Mutating a minibinder against a DUF721 domain-containing protein

The target is a DUF721 domain-containing protein from Bacteroidota, or possibly one domain of it.

Target sequence: MEGISIGDAIKEFLSQYKHSDRILEAQLVGVWNQIIDPHINSFTQSVTFKKGKLFVSLSSSVSRNELMMNKRKIIASINEYFGYEVISDIVLR

Starting binder sequence: SKEEEELAKFLRKVAEKYKDSVNELINYMILFVKHVVLRRASSEEEKEKELEKLARVMLLVFKDFWSEEKAERIVKKIIKTVKRLLAAQ

Predicted starting complex, target first:
């Protein structure tokens, strides 16, 4: 299965990419759980990924505000983990 | 070549889709370029030649959407990142 054409590589990529957001989302959830203080993370209700943004829902307004104050640092930490800019923003809800 | 024309046609569709979000374009293209290289090249020499081809066609297409200087920076970031990811494996 070596040396496929450009056209076949494109078709192959497009087929796989339909699932890539789900795969990347799962990886981002794992990284989120590693980076965020466990106490604060206990209030995390959901973590989803769409169009280069991470959407995080929390049950505590205090925890949400603390994360908002550290948003840029968290974004940098996540992107450093991946070695490239995987997310551009975190939307706290 | 016909192969490069096919690639350019695809890349134009991608650039049009992400023209308002260079960050999303770069992330999409990193995944695409990595996939193409891994599926079409085995040796380090083959990988480098494939990256050079991809870089050339990306620059040709992206110059129609951004300034030449910006298109060069976008392509360089994509290629540099893919090389780093490939080396980490």
């Amino acid at each position: 299965m070596e040396g496929i054409s450009i056209g076949d590589a494109i078709k192959e990529f497009l087929s796989q990419y339909k699932h890539s957001d789900r795969i990347l989302e799962a990886q981002l959830v794992g990284v989120w759980n590693q980076i965020i203080d466990p106490h604060i993370n206990s209030f995390t209700q959901s973590v989803t990924f769409k169009k280069g943004k991470l959407f995080v829902s929390l049950s505590s307004s205090v925890s949400r505000n603390e994360l908002m104050m550290n948003k840029r640092k968290i974004i940098a930490s996540i992107n450093e983990y991946f070695g490239y800019e995987v997310i551009s923003d975190i939307v706290l809800r | 070549s016909k192969e490069e024309e096919e690639l350019a046609k695809f890349l134009r569709k991608v650039a049009e889709k992400y023209k308002d979000s260079v960050n999303e374009l770069i992330n999409y293209m990193i995944l695409f370029v990595k996939h193409v290289v891994l599926r079409r090249a085995s040796s380090e020499e083959e990988k480098e030649k494939e990256l050079e081809k991809l870089a050339r066609v990306m620059l040709l297409v992206f110059k129609d959407f951004w300034s030449e200087e910006k298109a060069e920076r976008i392509v360089k970031k994509i290629i540099k990142t893919v090389k780093r990811l490939l080396a980490a494996q």

Every structure and every statement about binding here comes from a computed prediction, not a measurement.

1. The starting binder, our first parent sequence, is altered by E3S. In the binder's first helix, E3 rests against target I6 and hydrogen bonds to its backbone. The predicted grip on the target stays about as it was. Serine only grazes I6, and binder N27 loses its hydrogen bond to the backbone of target E85. These contacts seem to matter little, and the mutation is not kept.

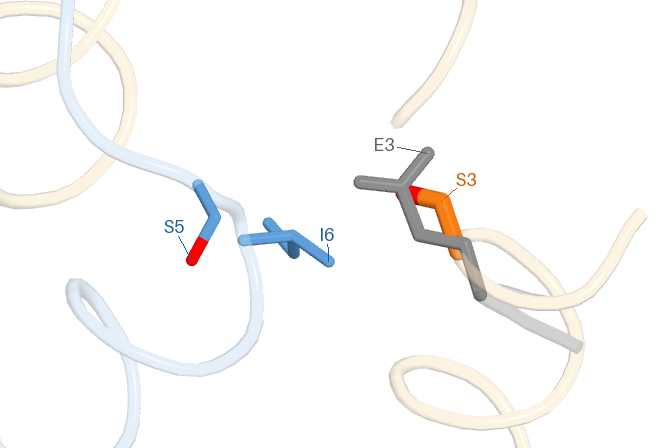
E3S beside target S5 and I6, with the old side chain in gray, the new one in orange and target residues in blue. Throughout, dashed lines are the polar contacts of just the one model drawn; the text goes by what most predictions agree on, which may be fewer bonds.

2. The mutation L85Y replaces a leucine in the binder's fourth helix that lies against target Y84. Little or no effect on affinity is expected. The tyrosine finds no stable contact with the target, and binder N27 loses its hydrogen bond to the backbone of target V86. The leucine apparently contributes little in this pose. The parent sequence is unchanged.

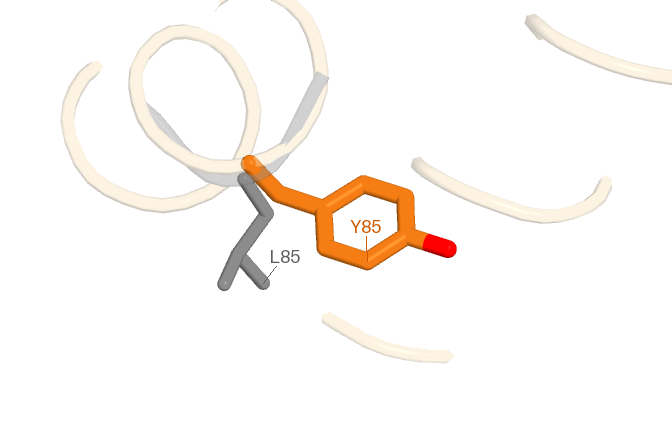
L85Y, with the old binder laid onto the new pose and no target residue near enough to draw.

3. Binder I30, in the second helix, also touches target Y84, and here it becomes leucine. The I30L variant's predicted grip is looser than before. Its placement on the target is too uncertain for contacts to explain the result, though leucine's different branching may fit less well. Isoleucine stays.

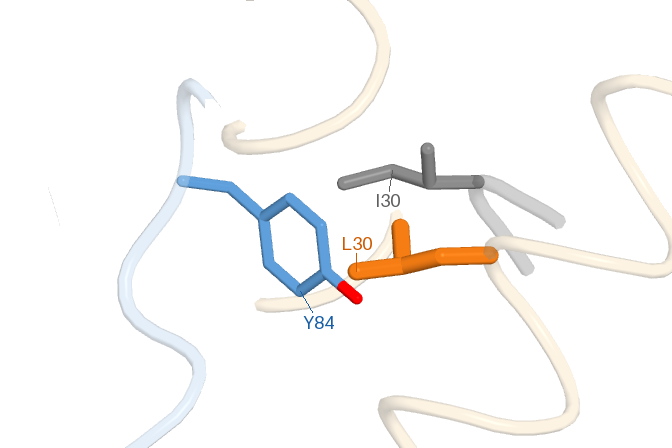
I30L beside target Y84.

4. The binder is altered by N27K, at a second-helix asparagine that hydrogen bonds to the backbone of target E85 and V86. Its modelled grip is thereby tightened. Lysine gives up those bonds and lies against target Y84. Binder L31 gains contact with target I23 and L24, and binder K77 replaces R84 in bonding to the backbone of target G83. Binder E24 and T81 leave target K51 and Y84, respectively. Lysine's long hydrocarbon stem suits an aromatic neighbor, but the benefit may also come from this wider resettling. N27K joins the parent sequence.

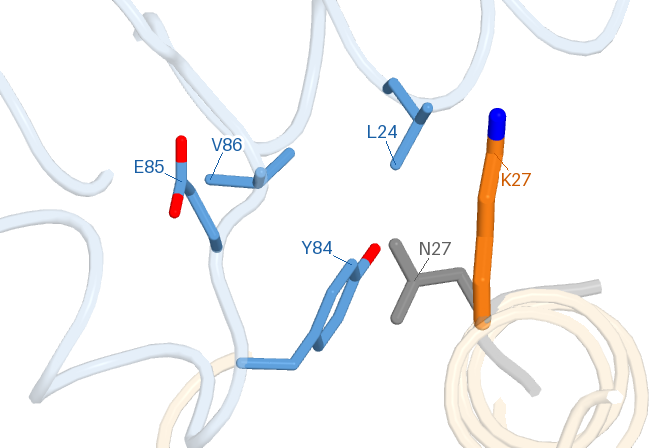
N27K with target L24, Y84, E85 and V86.

5. This design pairs E6T with K27G. Binder E6, in the first helix, only brushes target I6 and G7, while K27 leans on target Y84. The predicted effect on affinity is detrimental. Threonine contacts target I6, and the glycine backbone hydrogen bonds to Y84, but binder L31 parts from target Y17 and L24, and binder R84 loses its bond to the backbone of target E80. Removing the lysine side chain is a plausible cause, although neither mutation is tested alone. Both are dropped.

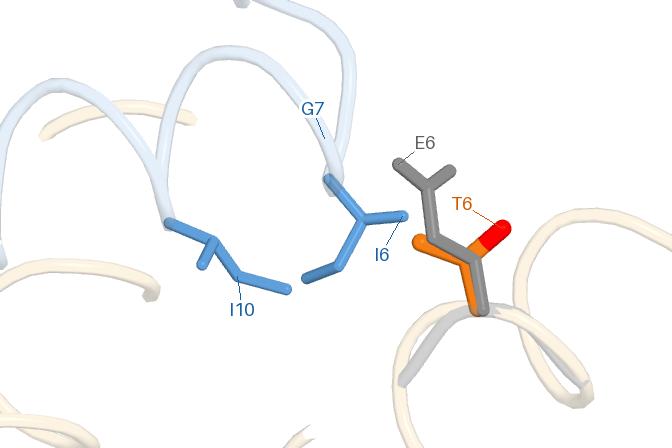
E6T with target I6, G7 and I10, the old binder laid onto the new pose.

6. Next come L31Q and A88L. Binder L31, in the second helix, sits among target F13, Y17, I23 and L24, and A88, near the end of the fourth, touches target Q34. This variant's computed grip is tighter than before. Glutamine keeps the F13 contact and hydrogen bonds to target Q27, while the larger leucine spreads across target G30, V31, Q34 and Y81. The polar bond, the added packing or both may outweigh the contacts lost between binder K77 and target G83, and between binder L85 and target Y81. Both mutations are carried forward.

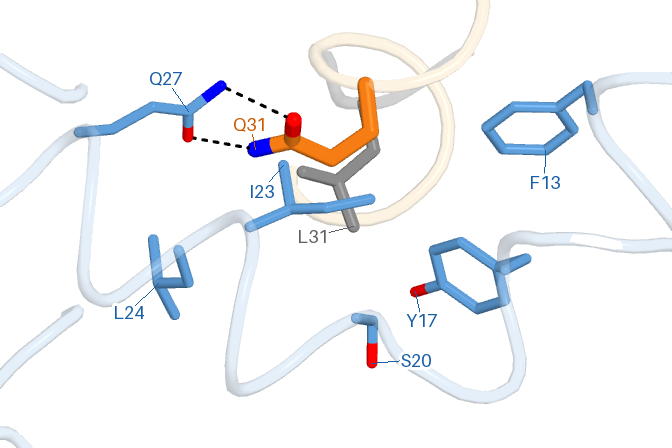
L31Q among target F13, Y17, S20, I23, L24 and Q27.

7. The binder is altered by Y28F and K80R. Its second-helix Y28 lies against target F13 and Y17, and its fourth-helix K80 scarcely reaches target E80. The pair tightens the predicted grip. Phenylalanine keeps the same aromatic partners, so the hydroxyl appears dispensable. Arginine forms a salt bridge with E80 and hydrogen bonds to its backbone, while binder H35 loses its bond to the backbone of target A9. The arginine is a tempting explanation, but the mutations cannot be credited separately. Both enter the parent sequence.

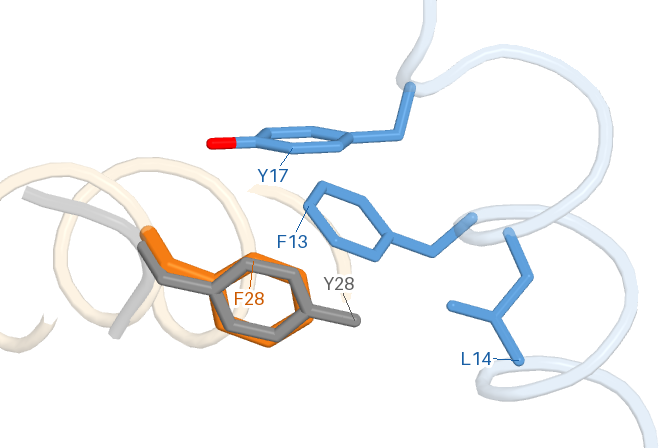
Y28F with target F13, L14 and Y17.

8. K27L removes a lysine that, in the current parent sequence, forms a salt bridge with target D21 as well as touching target Y84. The expected effect on affinity is strongly detrimental. Leucine contacts target L24 and Y84 but has no charge to offer D21. Other polar links go too: binder N23 to the backbone of target E85, binder Q31 to target Q27, and the salt bridge from binder R80 to target E80. Hydrophobic contact seems a poor exchange for this network, and lysine is retained.

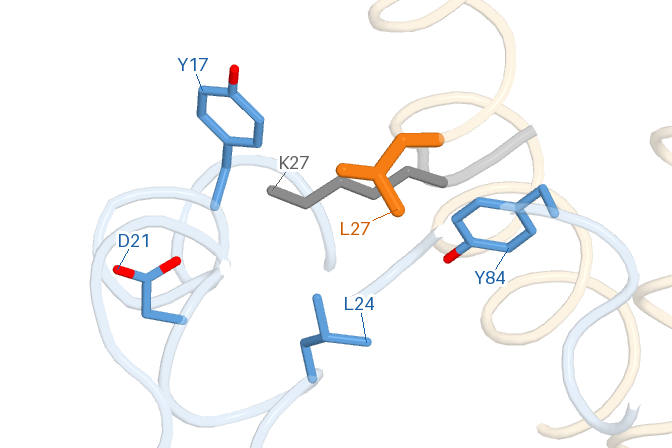
K27L with target Y17, D21, L24 and Y84.

9. K27R puts another positive side chain in place of the lysine that spans target D21 and Y84. The variant's modelled grip is looser than before. Arginine preserves those interactions, hydrogen bonds to target S20 and touches target L24, so its own contacts do not explain the decline. Binder N23 again loses its bond to the backbone of target E85, which may mean the bulkier group disturbs its surroundings. The parent sequence stands.

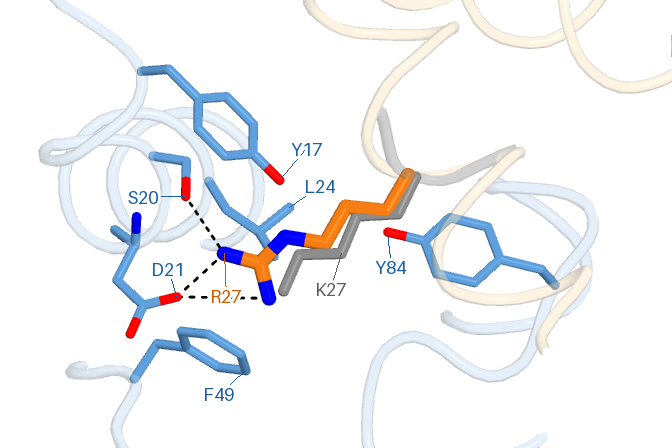
K27R with target Y17, S20, D21, L24, F49 and Y84.

10. The binder is altered by F28H, at the ring that rests on target F13 and Y17. Its predicted grip is thereby loosened. Histidine holds on to Y17 but loses F13, although binder H35 regains its bond to the backbone of target A9. A smaller, more polar ring probably covers this aromatic patch less well than phenylalanine or tyrosine does. F28 stays.

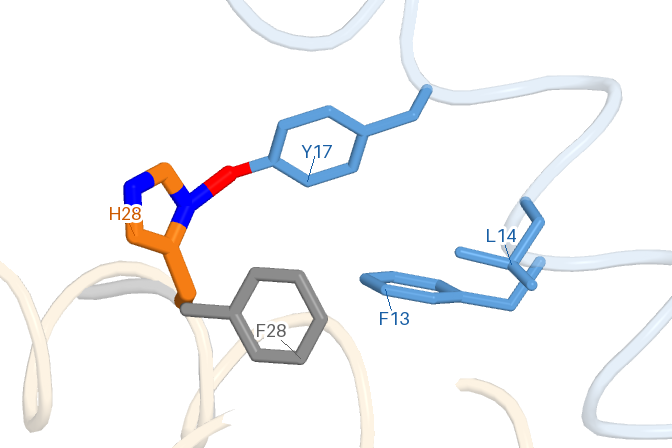
F28H with target F13, L14 and Y17.

11. This design combines F32Y and L85H. Binder F32, in the second helix, contacts target I10 and F13, and L85 now sits against target Q27 and F82. The computed effect on affinity is severely detrimental. Tyrosine keeps the same partners, while histidine moves to target Y81, touching it and bonding to its backbone. Some packing is gained nearby, but binder F10 loses target L14 and binder H35 loses target E12. Both mutations add polarity at largely hydrophobic contacts, and either could be responsible. Neither is kept.

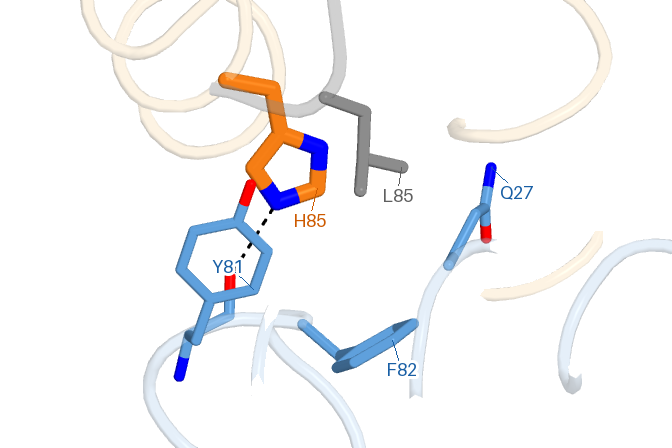
L85H with target Q27, Y81 and F82.

12. K27W and K77Q arrive together. Binder K27 links target D21 and Y84, whereas K77, in the fourth helix, only skims target G83. This variant's predicted grip is looser than before. The pose shifts, with tryptophan lying among target Y17, S20, I23, L24 and Q27 and hydrogen bonding to Q27, and glutamine touching Y84. The D21 salt bridge is gone, binder N23 trades target Y84 and E85 for V86, and binder F28 loses Y17. The large ring may displace useful interactions, though K77Q could share the blame. Both are discarded.

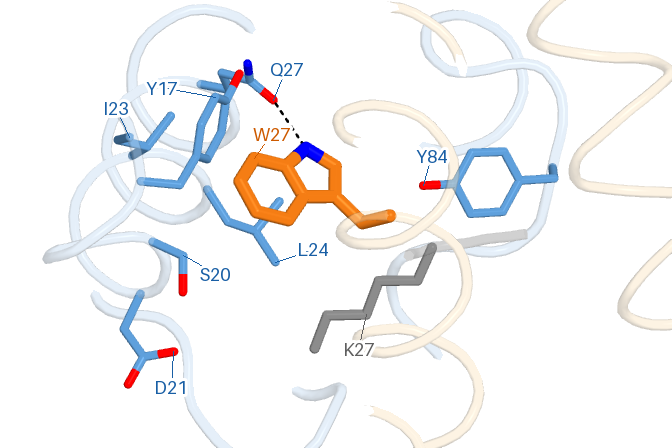
K27W among target Y17, S20, D21, I23, L24, Q27 and Y84.

13. The binder is altered by H35N, at a second-helix histidine that hydrogen bonds to target E12 and Q16 and lies against E12 and F13. Its modelled grip remains much as it was. Asparagine retains only the F13 contact, which suggests that the histidine's hydrogen bonds add little, perhaps because water can satisfy the same groups. The parent sequence keeps H35.

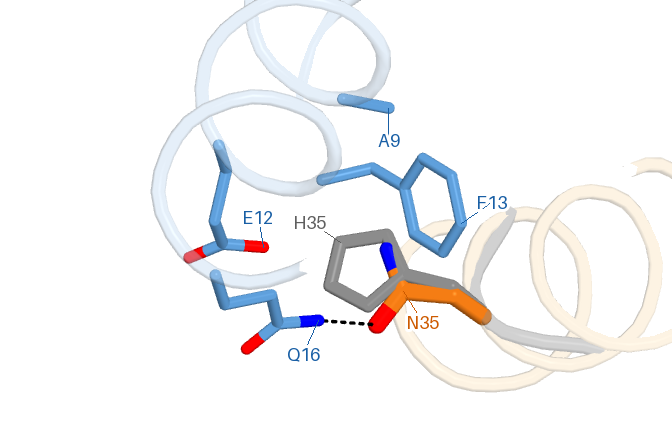
H35N with target A9, E12, F13 and Q16.

14. T81Y and L88I both fall in the fourth helix. Binder T81 touches target F82 and hydrogen bonds to its backbone, and L88 covers target G30, V31 and Q34. The predicted effect on affinity is strongly detrimental. Neither new side chain stays in contact with the target. Binder N23 and I26 also come away from target Y84, and N23 loses its bond to the backbone of target E85. Tyrosine may be too large for the threonine's place, or isoleucine's branching may spoil the fit at the helix end. Neither is carried forward.

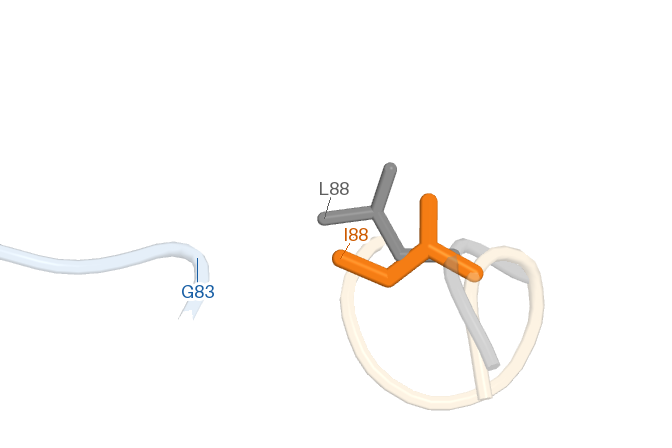
L88I with target G83, the old binder laid onto the new pose.

15. This design makes F32L and R84V. Binder F32 rests on target I10 and F13. In the fourth helix, R84 forms a salt bridge with target E80, bonds to the backbone of target E80 and Y81, and leans on Y81. The variant's computed grip is far looser than before. Leucine still reaches I10 and F13, but valine keeps only the packing against Y81. Binder E6 also leaves target I6, and binder N23 loses its bond to target E85. Losing arginine's polar interactions is a likely cost, although shrinking F32 may matter too. The parent sequence is unchanged.

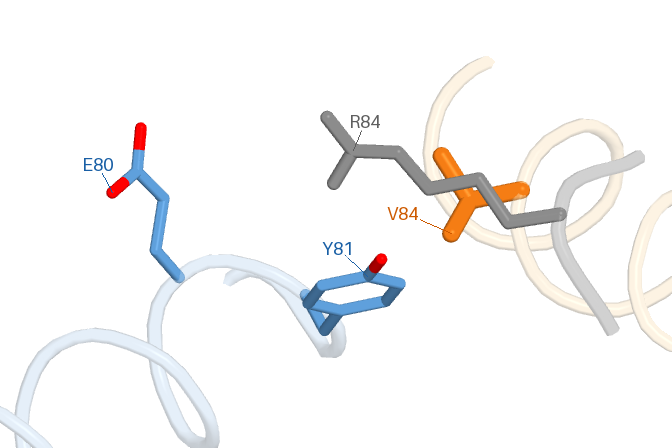
R84V with target E80 and Y81.

16. The binder is altered by I26K, at a second-helix isoleucine that touches target Y84. Its predicted grip is thereby tightened. Lysine maintains that contact and adds a hydrogen bond to the backbone of target G83. Its stem probably does the isoleucine's job while its amino group reaches a carbonyl in the loop. The mutation is kept.

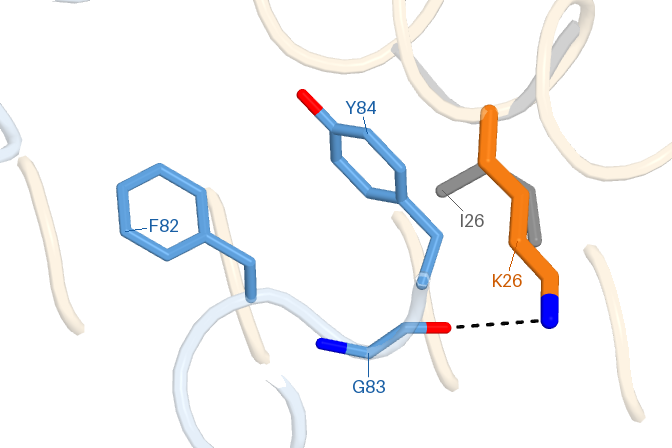
I26K with target F82, G83 and Y84.

Design 16 is the best overall, carrying I26K, N27K, Y28F, L31Q, K80R and A88L. It is predicted to bind far better than the starting binder, and its interface is modelled with confidence.

Final binder sequence: SKEEEELAKFLRKVAEKYKDSVNELKKFMIQFVKHVVLRRASSEEEKEKELEKLARVMLLVFKDFWSEEKAERIVKKIIRTVKRLLALQ

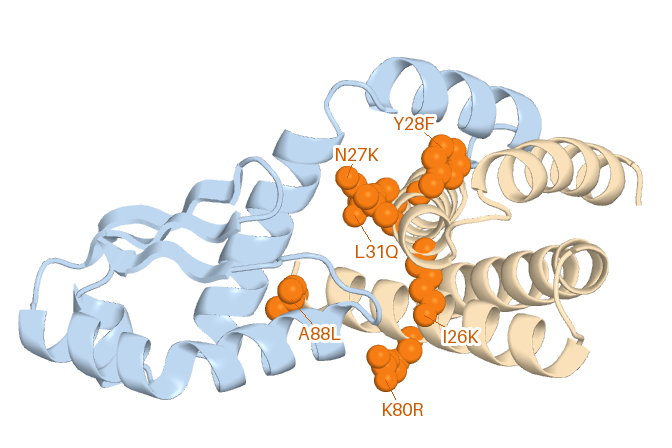
The final complex, with the target in pale blue, the binder in pale orange and side chains that differ from the start as orange spheres.

Around the target's Y84 loop, the predictions favor lysine at binder positions 26 and 27 and isoleucine at 30, each supported by a single mutation. Position 27 is selective: arginine fares worse and leucine far worse, and the designs containing glycine or tryptophan also fall back. Charge alone does not explain this, since arginine also pairs with target D21 and that salt bridge is not among the final contacts. The bond from binder N23 to the backbone of target E85 disappears in several poorer designs and looks worth preserving.

Along the target helix bearing I10, F13 and Y17, the predictions favor hydrophobic rings, with phenylalanine at binder positions 28 and 32 and a glutamine at 31 that can reach target Q27. In the binder's fourth helix, they favor arginines at 80 and 84 near target E80, a small hydrogen-bonding threonine at 81, and leucines at 85 and 88. Most of these preferences rest on paired mutations and are less certain.

Binder positions 3 and 35 tolerate smaller polar residues. The changes to avoid, as modelled, are histidine at 28, leucine at 30, and the pairs F32Y with L85H, T81Y with L88I, and F32L with R84V. Extra contacts at one residue are no promise of tighter predicted binding when its neighbors lose theirs.